The target, a papain-family peptidase domain from Blepharisma stoltei: MRYYKAASFYTLSKPASIQAEVLQNGPIEVSFQVYQDFYAYKSGVYKHTTGKLVSRHSAKIIGWGAQGETNYWIVANSWGDTWGMNGYFWIAFGDYGINNTGVAGLPAV

The starting nanobody: QVQLQESGGGLVQAGSSLRLACAATGSTSYIELMGWYRQAPGKQRGMVAIIFSSGTTIYADSVKGRFTISRDNAKNTVYLQMNSLKPEDTATYYCHAVTSPNPSDLSDLRLYWGQGTQVTVSS

Predicted structure:
């Protein structure tokens, strides 16, 4: 049996590049800045309005949509299906660091 | 492994209606959501409508009031009723599904896309 190390990791920051990665390779893990009011998120495109910065959090982009002029990611959270929208949340492109972002590894050639 | 098969596309006049269907087969995985994306030539693929297993729906602003997504859970089939079609709706429509190994287990999600069905709306 041979071991393979990842030959590369790549960072995706442009929305079109993230969209292409999701279409081609499935969910992409991303991180973003979490404020205290995110814990009480219920629906809609998340916007920070109260509370302090707590930490960064990882979640998975599985799709995207648009509302008016706002493009947003549809993101699967890991806090159960009673949090947010069936366990998912919406966050605008680039908000709270989310476009700076997910890593994919390719096997060494 | 889930397979998605779209049907119902075609060429229609502006103002007409079409109904798209997408059947999901080949897996015992739970389907967390199904939906439709579309892609016109030279454009990025964009979300049209999504329906969650709970029945909750979301729509792109450009189709609200004209399109309705629905789901037949017994057949693992999602439908998109498209009314008042406009030339701007011309695109390839792709079925989309997100699955998990267990209900509400979002730790191991899989994404699936259909091969697409063409909708052409002439003015």
């Amino acid at each position: 049996m041979r071991y393979y190390k990842a030959a590369s990791f790549y960072t995706l920051s442009k929305p079109a590049s993230i969209q292409a990665e999701v279409l081609q390779n499935g969910p992409i893990e991303v991180s973003f800045q979490v404020y205290q009011d995110f814990y009480a998120y219920k629906s809609g495109v998340y916007k920070h309005t109260t509370g302090k910065l707590v930490s960064r959090h990882s979640a998975k982009i599985i799709g995207w949509g648009a509302q008016g002029e706002t493009n947003y990611w549809i993101v699967a959270n890991s806090w159960g299906d009673t949090w947010g929208m069936n366990g998912y949340f919406w966050i605008a492109f680039g908000d709270y660091g989310i476009n700076n972002t997910g890593v994919a590894g390719l096997p060494a050639v | 492994q889930v397979q998605l098969q779209e049907s119902g596309g075609g060429l229609v006049q502006a103002g007409s209606s079409l109904r798209l269907a997408c059947a999901a087969t080949g897996s015992t995985s739970y389907i967390e959501l199904m939906g439709w994306y579309r892609q016109a030539p030279g454009k990025q693929r964009g979300m049209v409508a999504i329906i969650f297993s709970s029945g909750t729906t979301i729509y792109a602003d450009s189709v609200k009031g004209r399109f309705t997504i629905s789901r037949d859970n017994a057949k693992n089939t999602v439908y998109l009723q498209m009314n008042s079609l406009k030339p701007e709706d011309t695109a390839t429509y792709y079925c989309h599904a997100v699955t998990s190994p267990n209900p509400s287990d979002l730790s191991d999600l899989r994404l699936y896309w259909g091969q697409g069905t063409q909708v052409t709306v002439s003015s």

The site centers on target strands carrying Lys60, Ile62, Trp64, Tyr88 and Trp90, bordered by loops and a helix. The nanobody's CDR1 and CDR2 meet around target Tyr88, its framework lies against Leu23 and Trp64, and its CDR3 stretches from Pro27 to Asp81. Numbering is sequential along each chain. All structures and effects here are computed, with no experimental confirmation. Each mutant is built on the best design so far, called the reference.

What does L106I/S107D do in CDR3? Predicted binding is unchanged. Residue 106 trades target Gly87 and Tyr88 for Asn77, Ser78 and a backbone hydrogen bond to Lys60, while binder Ser104 loses target Asp81. Gains and losses may cancel, and the starting design remains the reference.

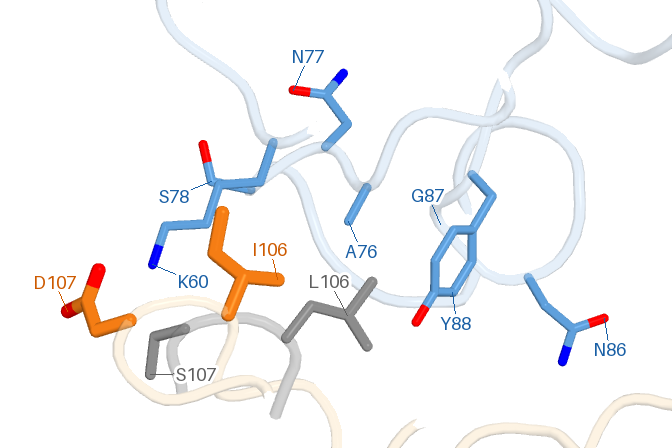
L106I/S107D near target Lys60, Ser78 and Tyr88, with old side chains gray, new ones orange and target residues blue. In every panel, a dashed line is a polar contact in that particular model; some don't hold up in repeat predictions, and the text doesn't count them.

How about R110K, further along CDR3? It is predicted to be harmless, with no gain worth keeping. Both side chains are positive, and neither makes lasting contact with the target.

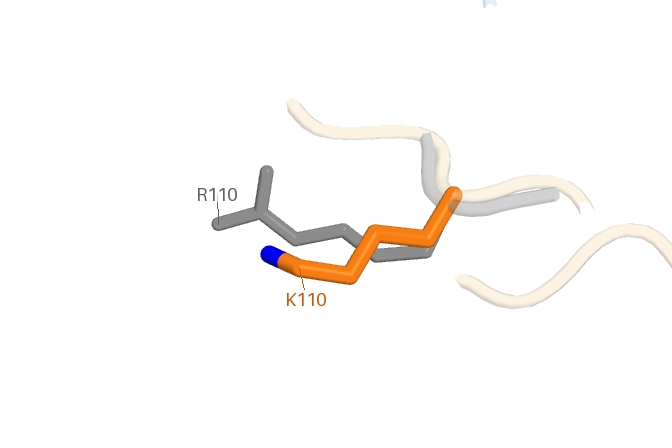
R110K, with no target residue close enough to draw.

What happens with D105S in the same loop? The mutant is more likely to bind, by the model, and becomes the reference. The aspartate had no stable partner and the serine only grazes target Ser78, so the benefit is probably indirect.

Removing the charge may let the loop settle differently. Binder Leu106 now nestles among target Ala59, Lys60, Ala76 and Ser78, and binder Pro103 forms a backbone hydrogen bond with target Gly80, although Ser104 lets go of target Asp81. The binder's Val98 also reaches target Ile62, and its Glu32 hydrogen-bonds to target Tyr88.

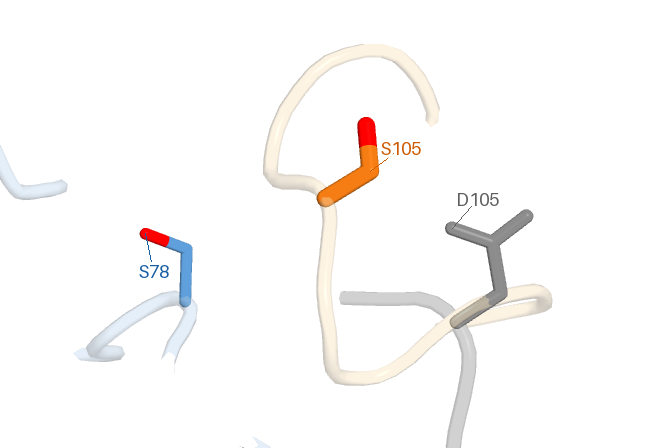
D105S beside target Ser78, with the old binder laid onto the new pose.

Next, what of L106E/L111Y in CDR3? The pair is strongly disfavored by the calculation and is dropped. No reliable pose emerges, so there are no new contacts to read. Leu106 had filled its niche, and Leu111 had covered target Gly26, Pro27 and Ile62. Burying a charge or adding a bulky ring could each be responsible.

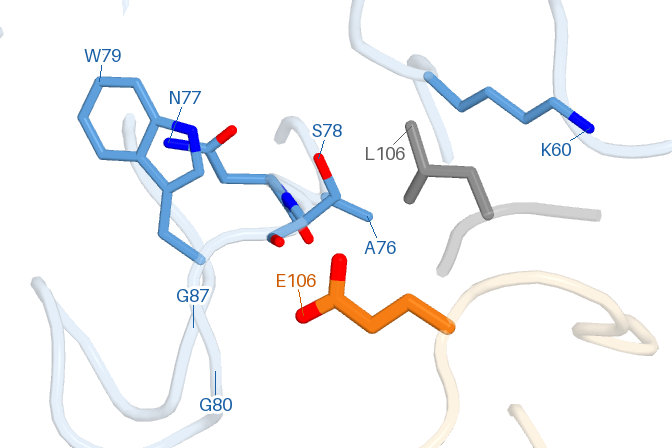
L106E laid onto the earlier pose, near target Lys60, Ala76 and Ser78.

How does E32N fare in CDR1? It is predicted to improve binding and joins the reference. Asparagine lies against target Tyr88 and hydrogen-bonds to it, just as glutamate did, so the contacts do not explain the gain. A neutral amide may be more comfortable near the negative target Asp81.

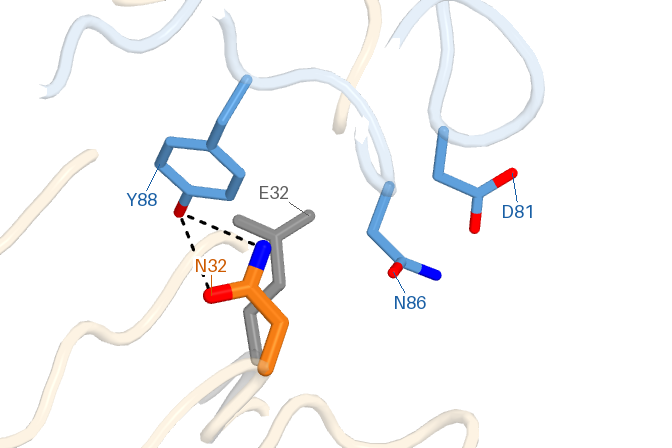
E32N with target Asp81, Asn86 and Tyr88.

What follows from P103D/L106S in CDR3? Predicted binding is sharply reduced, and both are discarded. Asp103 loses the backbone bond to target Gly80 and only brushes the like-charged Asp81. Ser106 hydrogen-bonds to the backbone of target Asn77 but gives up leucine's packing, and binder Asn32 leaves target Tyr88. The blame cannot be divided between the two mutations.

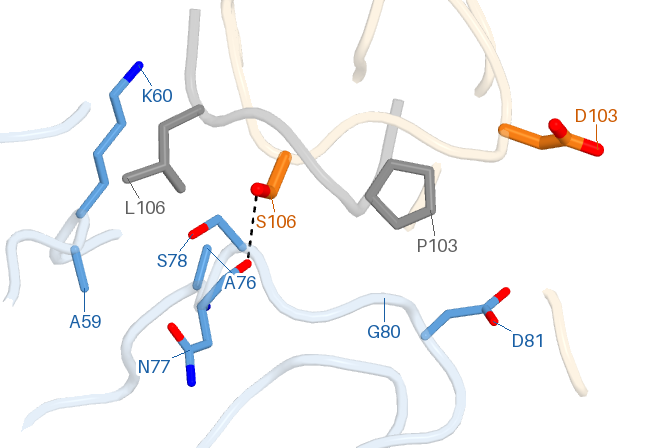
P103D/L106S with target Lys60, Asn77, Gly80 and Asp81.

And L106Y alone? It is predicted to impair binding, so leucine stays. Tyrosine keeps leucine's contacts and adds target Asn77, but the binder's Asn32 loses target Tyr88 and its Pro103 loses the bond to target Gly80. The larger ring seems to fit at its neighbors' expense.

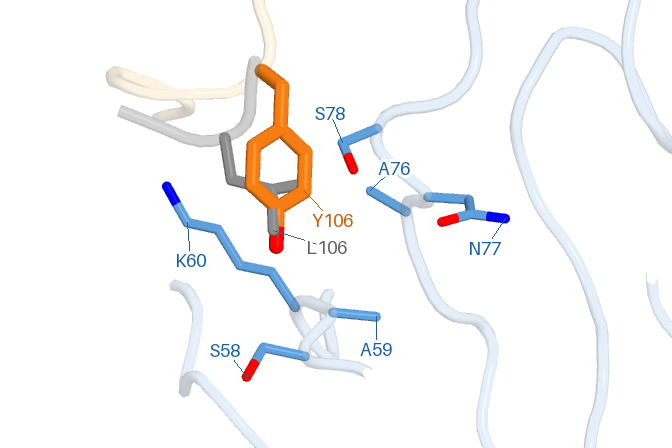
L106Y among target Ala59, Lys60, Ala76, Asn77 and Ser78.

What does L109F bring to CDR3? This mutant is far less likely to bind, by the model, and is set aside. Leucine touched target Pro27, Lys60, Ile62 and Ala76. Phenylalanine retains only Ala76, which binder Leu106 now loses. Both side chains are hydrophobic, so the rigid ring's shape is the likely problem.

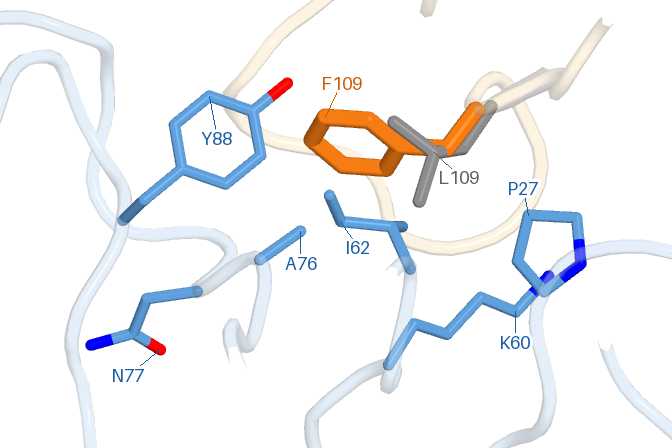
L109F with target Pro27, Lys60, Ile62 and Ala76.

Does L33I matter in CDR1? The calculation is indifferent, and the reference stands. Either isomer rests against target Tyr88, suggesting that this contact tolerates a change in branching.

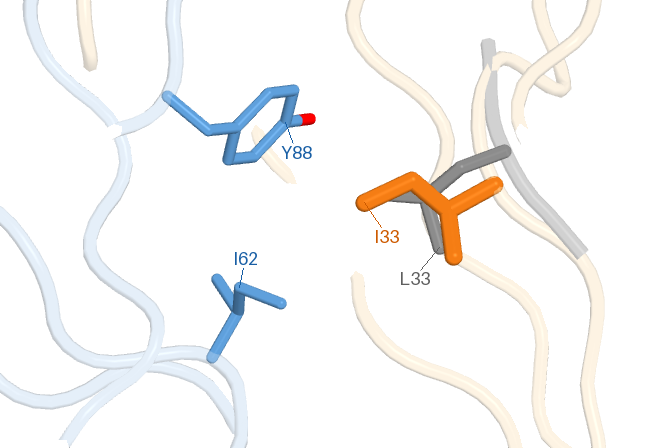
L33I beside target Ile62 and Tyr88.

What about F52M/S105F, spanning CDR2 and CDR3? The combination is predicted to be harmful and is not kept. Methionine preserves phenylalanine's contacts with target Asn86 and Tyr88 and adds Met85, while Phe105 finds no lasting partner. Losing the ring at 52 or leaving one exposed at 105 might account for the cost.

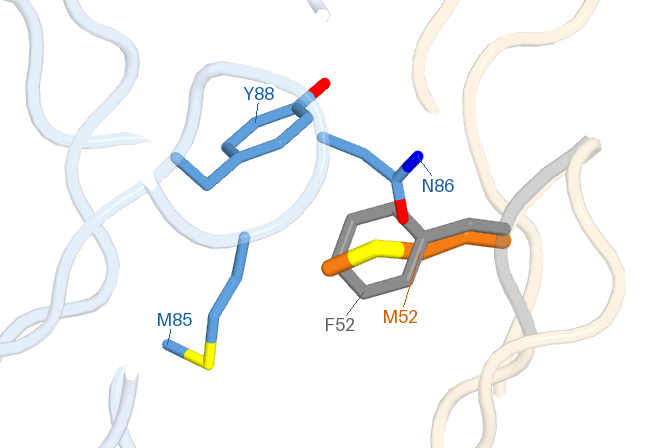
F52M with target Met85, Asn86 and Tyr88.

How does F52V/L106I compare? Predicted binding is greatly reduced, so the reference holds. The shorter valine touches target Asn86 but no longer Tyr88, and Ile106 exchanges target Ala59 and Lys60 packing for Asn77. Binder Asn32 also loses target Tyr88, and the backbone bond to target Gly80 disappears. Stripping two partners from Tyr88 is a plausible cause, though neither mutation is isolated.

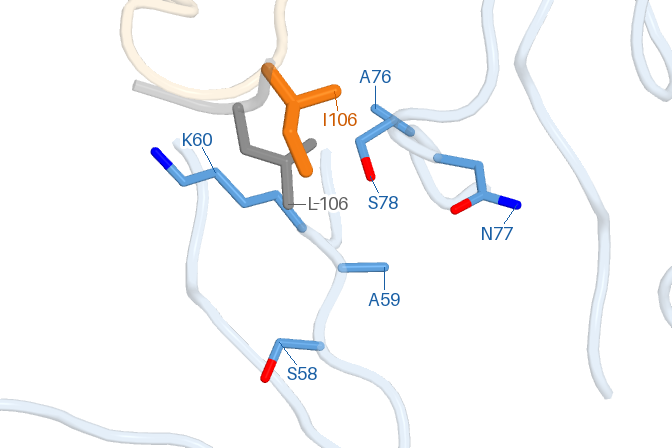
L106I from F52V/L106I, with target Lys60, Ala76, Asn77 and Ser78.

And I58A/L106I, again in CDR2 and CDR3? The calculation disfavors it, and it is dropped. Alanine still touches target Trp90, with less surface to offer, and Ile106 keeps leucine's partners. Yet the hydrogen bonds to target Tyr88 and Gly80 vanish. L106I was part of a neutral pair earlier, so its effect may depend on the background or the accompanying mutation.

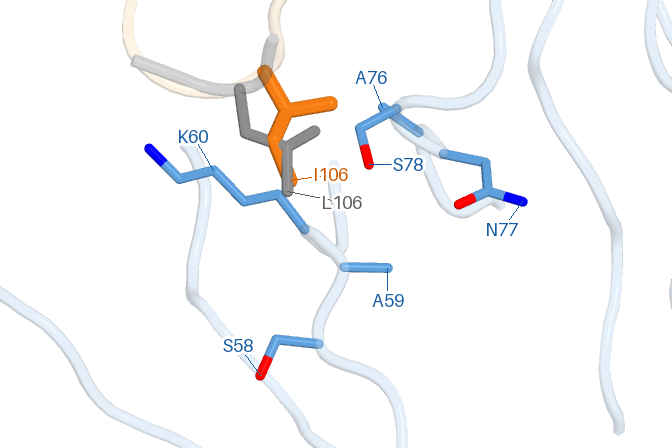
L106I from I58A/L106I, with target Ala59, Lys60, Ala76 and Ser78.

What is the effect of I50L in CDR2? Predicted binding is essentially unchanged, and isoleucine stays. Both residues only skim target Ile74, so reshaping the side chain probably matters little.

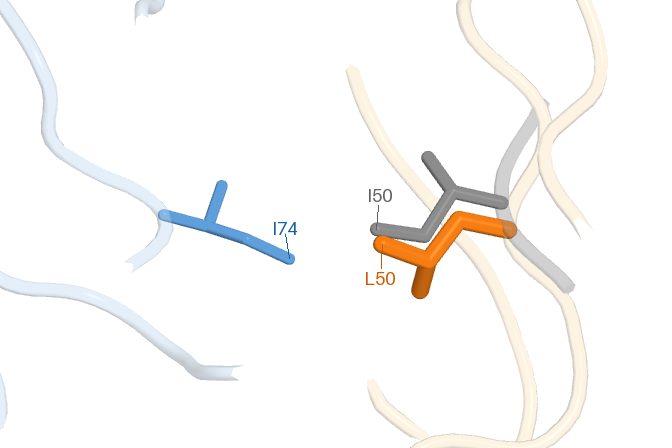
I50L beside target Ile74.

What comes of I58K/L109I, in CDR2 and CDR3? The pair is favored by the calculation and becomes the reference. Lys58 keeps target Trp90 and adds Met85, probably through its long hydrocarbon stem. Ile109 retains only target Lys60 from leucine's wider patch, while binder Leu106 trades target Ala76 for Ser58. This mutant alone cannot show which mutation helps.

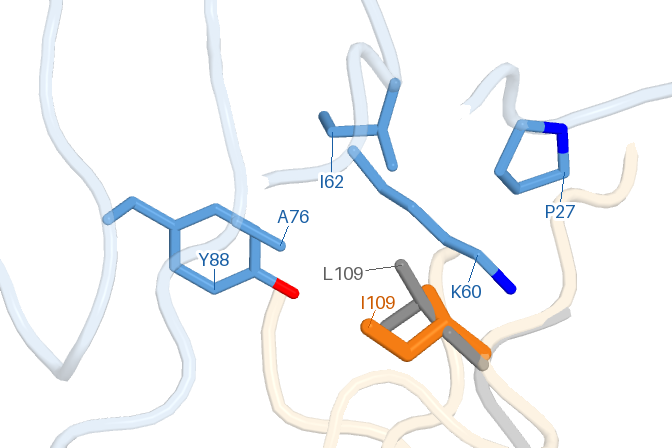
L109I from I58K/L109I, with target Pro27, Lys60, Ile62 and Ala76.

How does P103R fare in CDR3? It is predicted to be harmless but no better, so proline stays. Arginine keeps the backbone bond to target Gly80 and adds a salt bridge to Asp81, contact with Tyr88, and hydrogen bonds to the backbone of Asn86 and Gly87. The cost of ordering a flexible side chain and losing proline's rigidity may offset these additions.

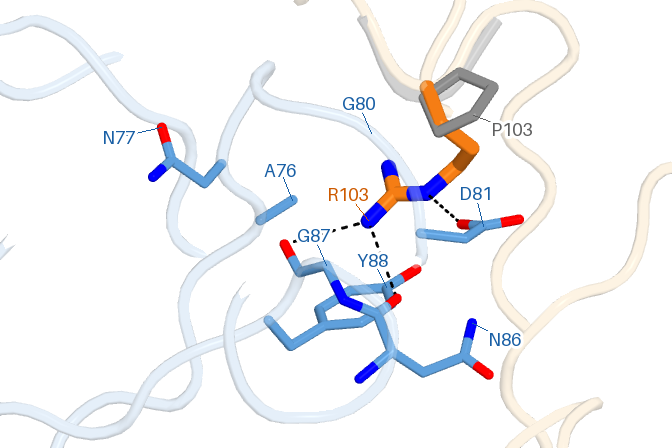
P103R with target Gly80, Asp81, Asn86, Gly87 and Tyr88.

What about L33F/S104K, in CDR1 and CDR3? This mutant is less likely to bind, by the model, and is discarded. Phe33 keeps target Tyr88 and reaches Ile62, which binder Val98 loses, so the ring may simply displace a neighbor. Lys104 leans on target Gly80, which serine only grazed, and binder Ile109 shifts from target Lys60 to Pro27. Either mutation could be at fault.

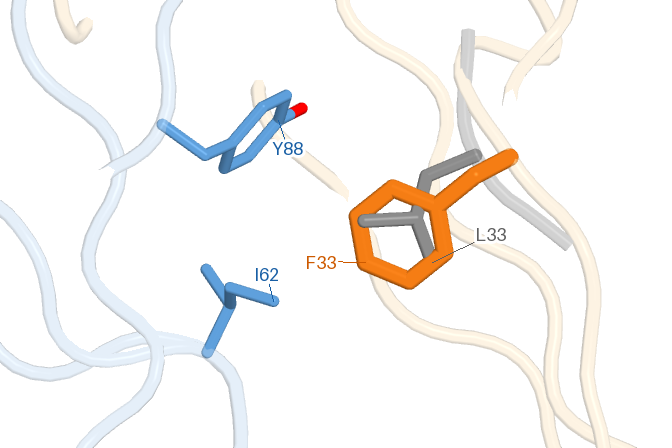
L33F beside target Ile62 and Tyr88.

What does K58L do in CDR2? It is predicted to impair binding, so lysine remains. Leucine holds target Trp90 but misses Met85, which binder Phe52 also loses. Lysine's reach appears more useful here than added hydrophobicity, supporting a role for it in the I58K/L109I gain.

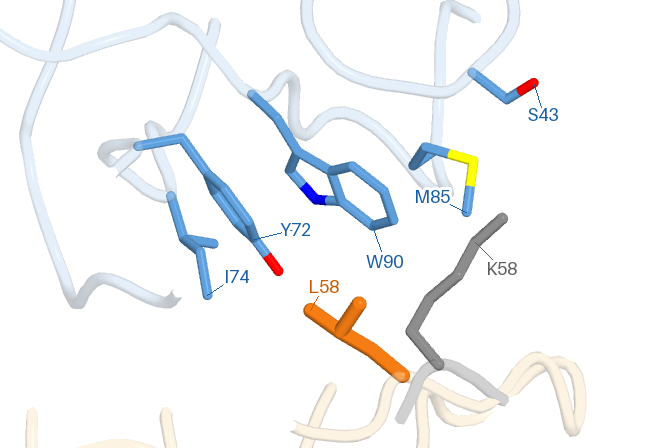
K58L with target Met85 and Trp90.

The best design carries E32N/I58K/D105S/L109I. It has a confidently modelled interface and is predicted to bind far better than the start.

Its sequence: QVQLQESGGGLVQAGSSLRLACAATGSTSYINLMGWYRQAPGKQRGMVAIIFSSGTTKYADSVKGRFTISRDNAKNTVYLQMNSLKPEDTATYYCHAVTSPNPSSLSDIRLYWGQGTQVTVSS

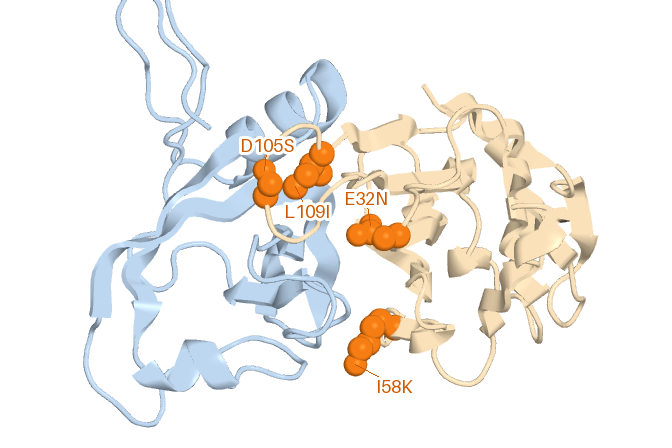
The final complex, with the target pale blue, the binder pale orange and side chains that differ from the start as orange spheres.

For this target, the predictions favor surrounding its Tyr88 with a neutral hydrogen-bonding residue at binder position 32, a medium aliphatic at 33 and phenylalanine at 52. At 58 they prefer lysine, spanning target Met85 and Trp90. In CDR3 they favor serine over aspartate at 105, proline or arginine at 103 with its backbone bonded to target Gly80, and leucine at 106 and leucine or isoleucine at 109 beside target Lys60. Binder Leu111 covers target Pro27, while framework Tyr37, Arg45 and Trp113, never varied here, hold target Trp64 and Leu23.

The predictions argue against aromatic rings at 106 and 109 and, less certainly because they came in pairs, against small or acidic residues at 106 and shortened side chains at 52 or 58. Extra contacts alone do not assure a predicted gain, especially when the hydrogen bonds to target Tyr88 and Gly80 are lost along the way.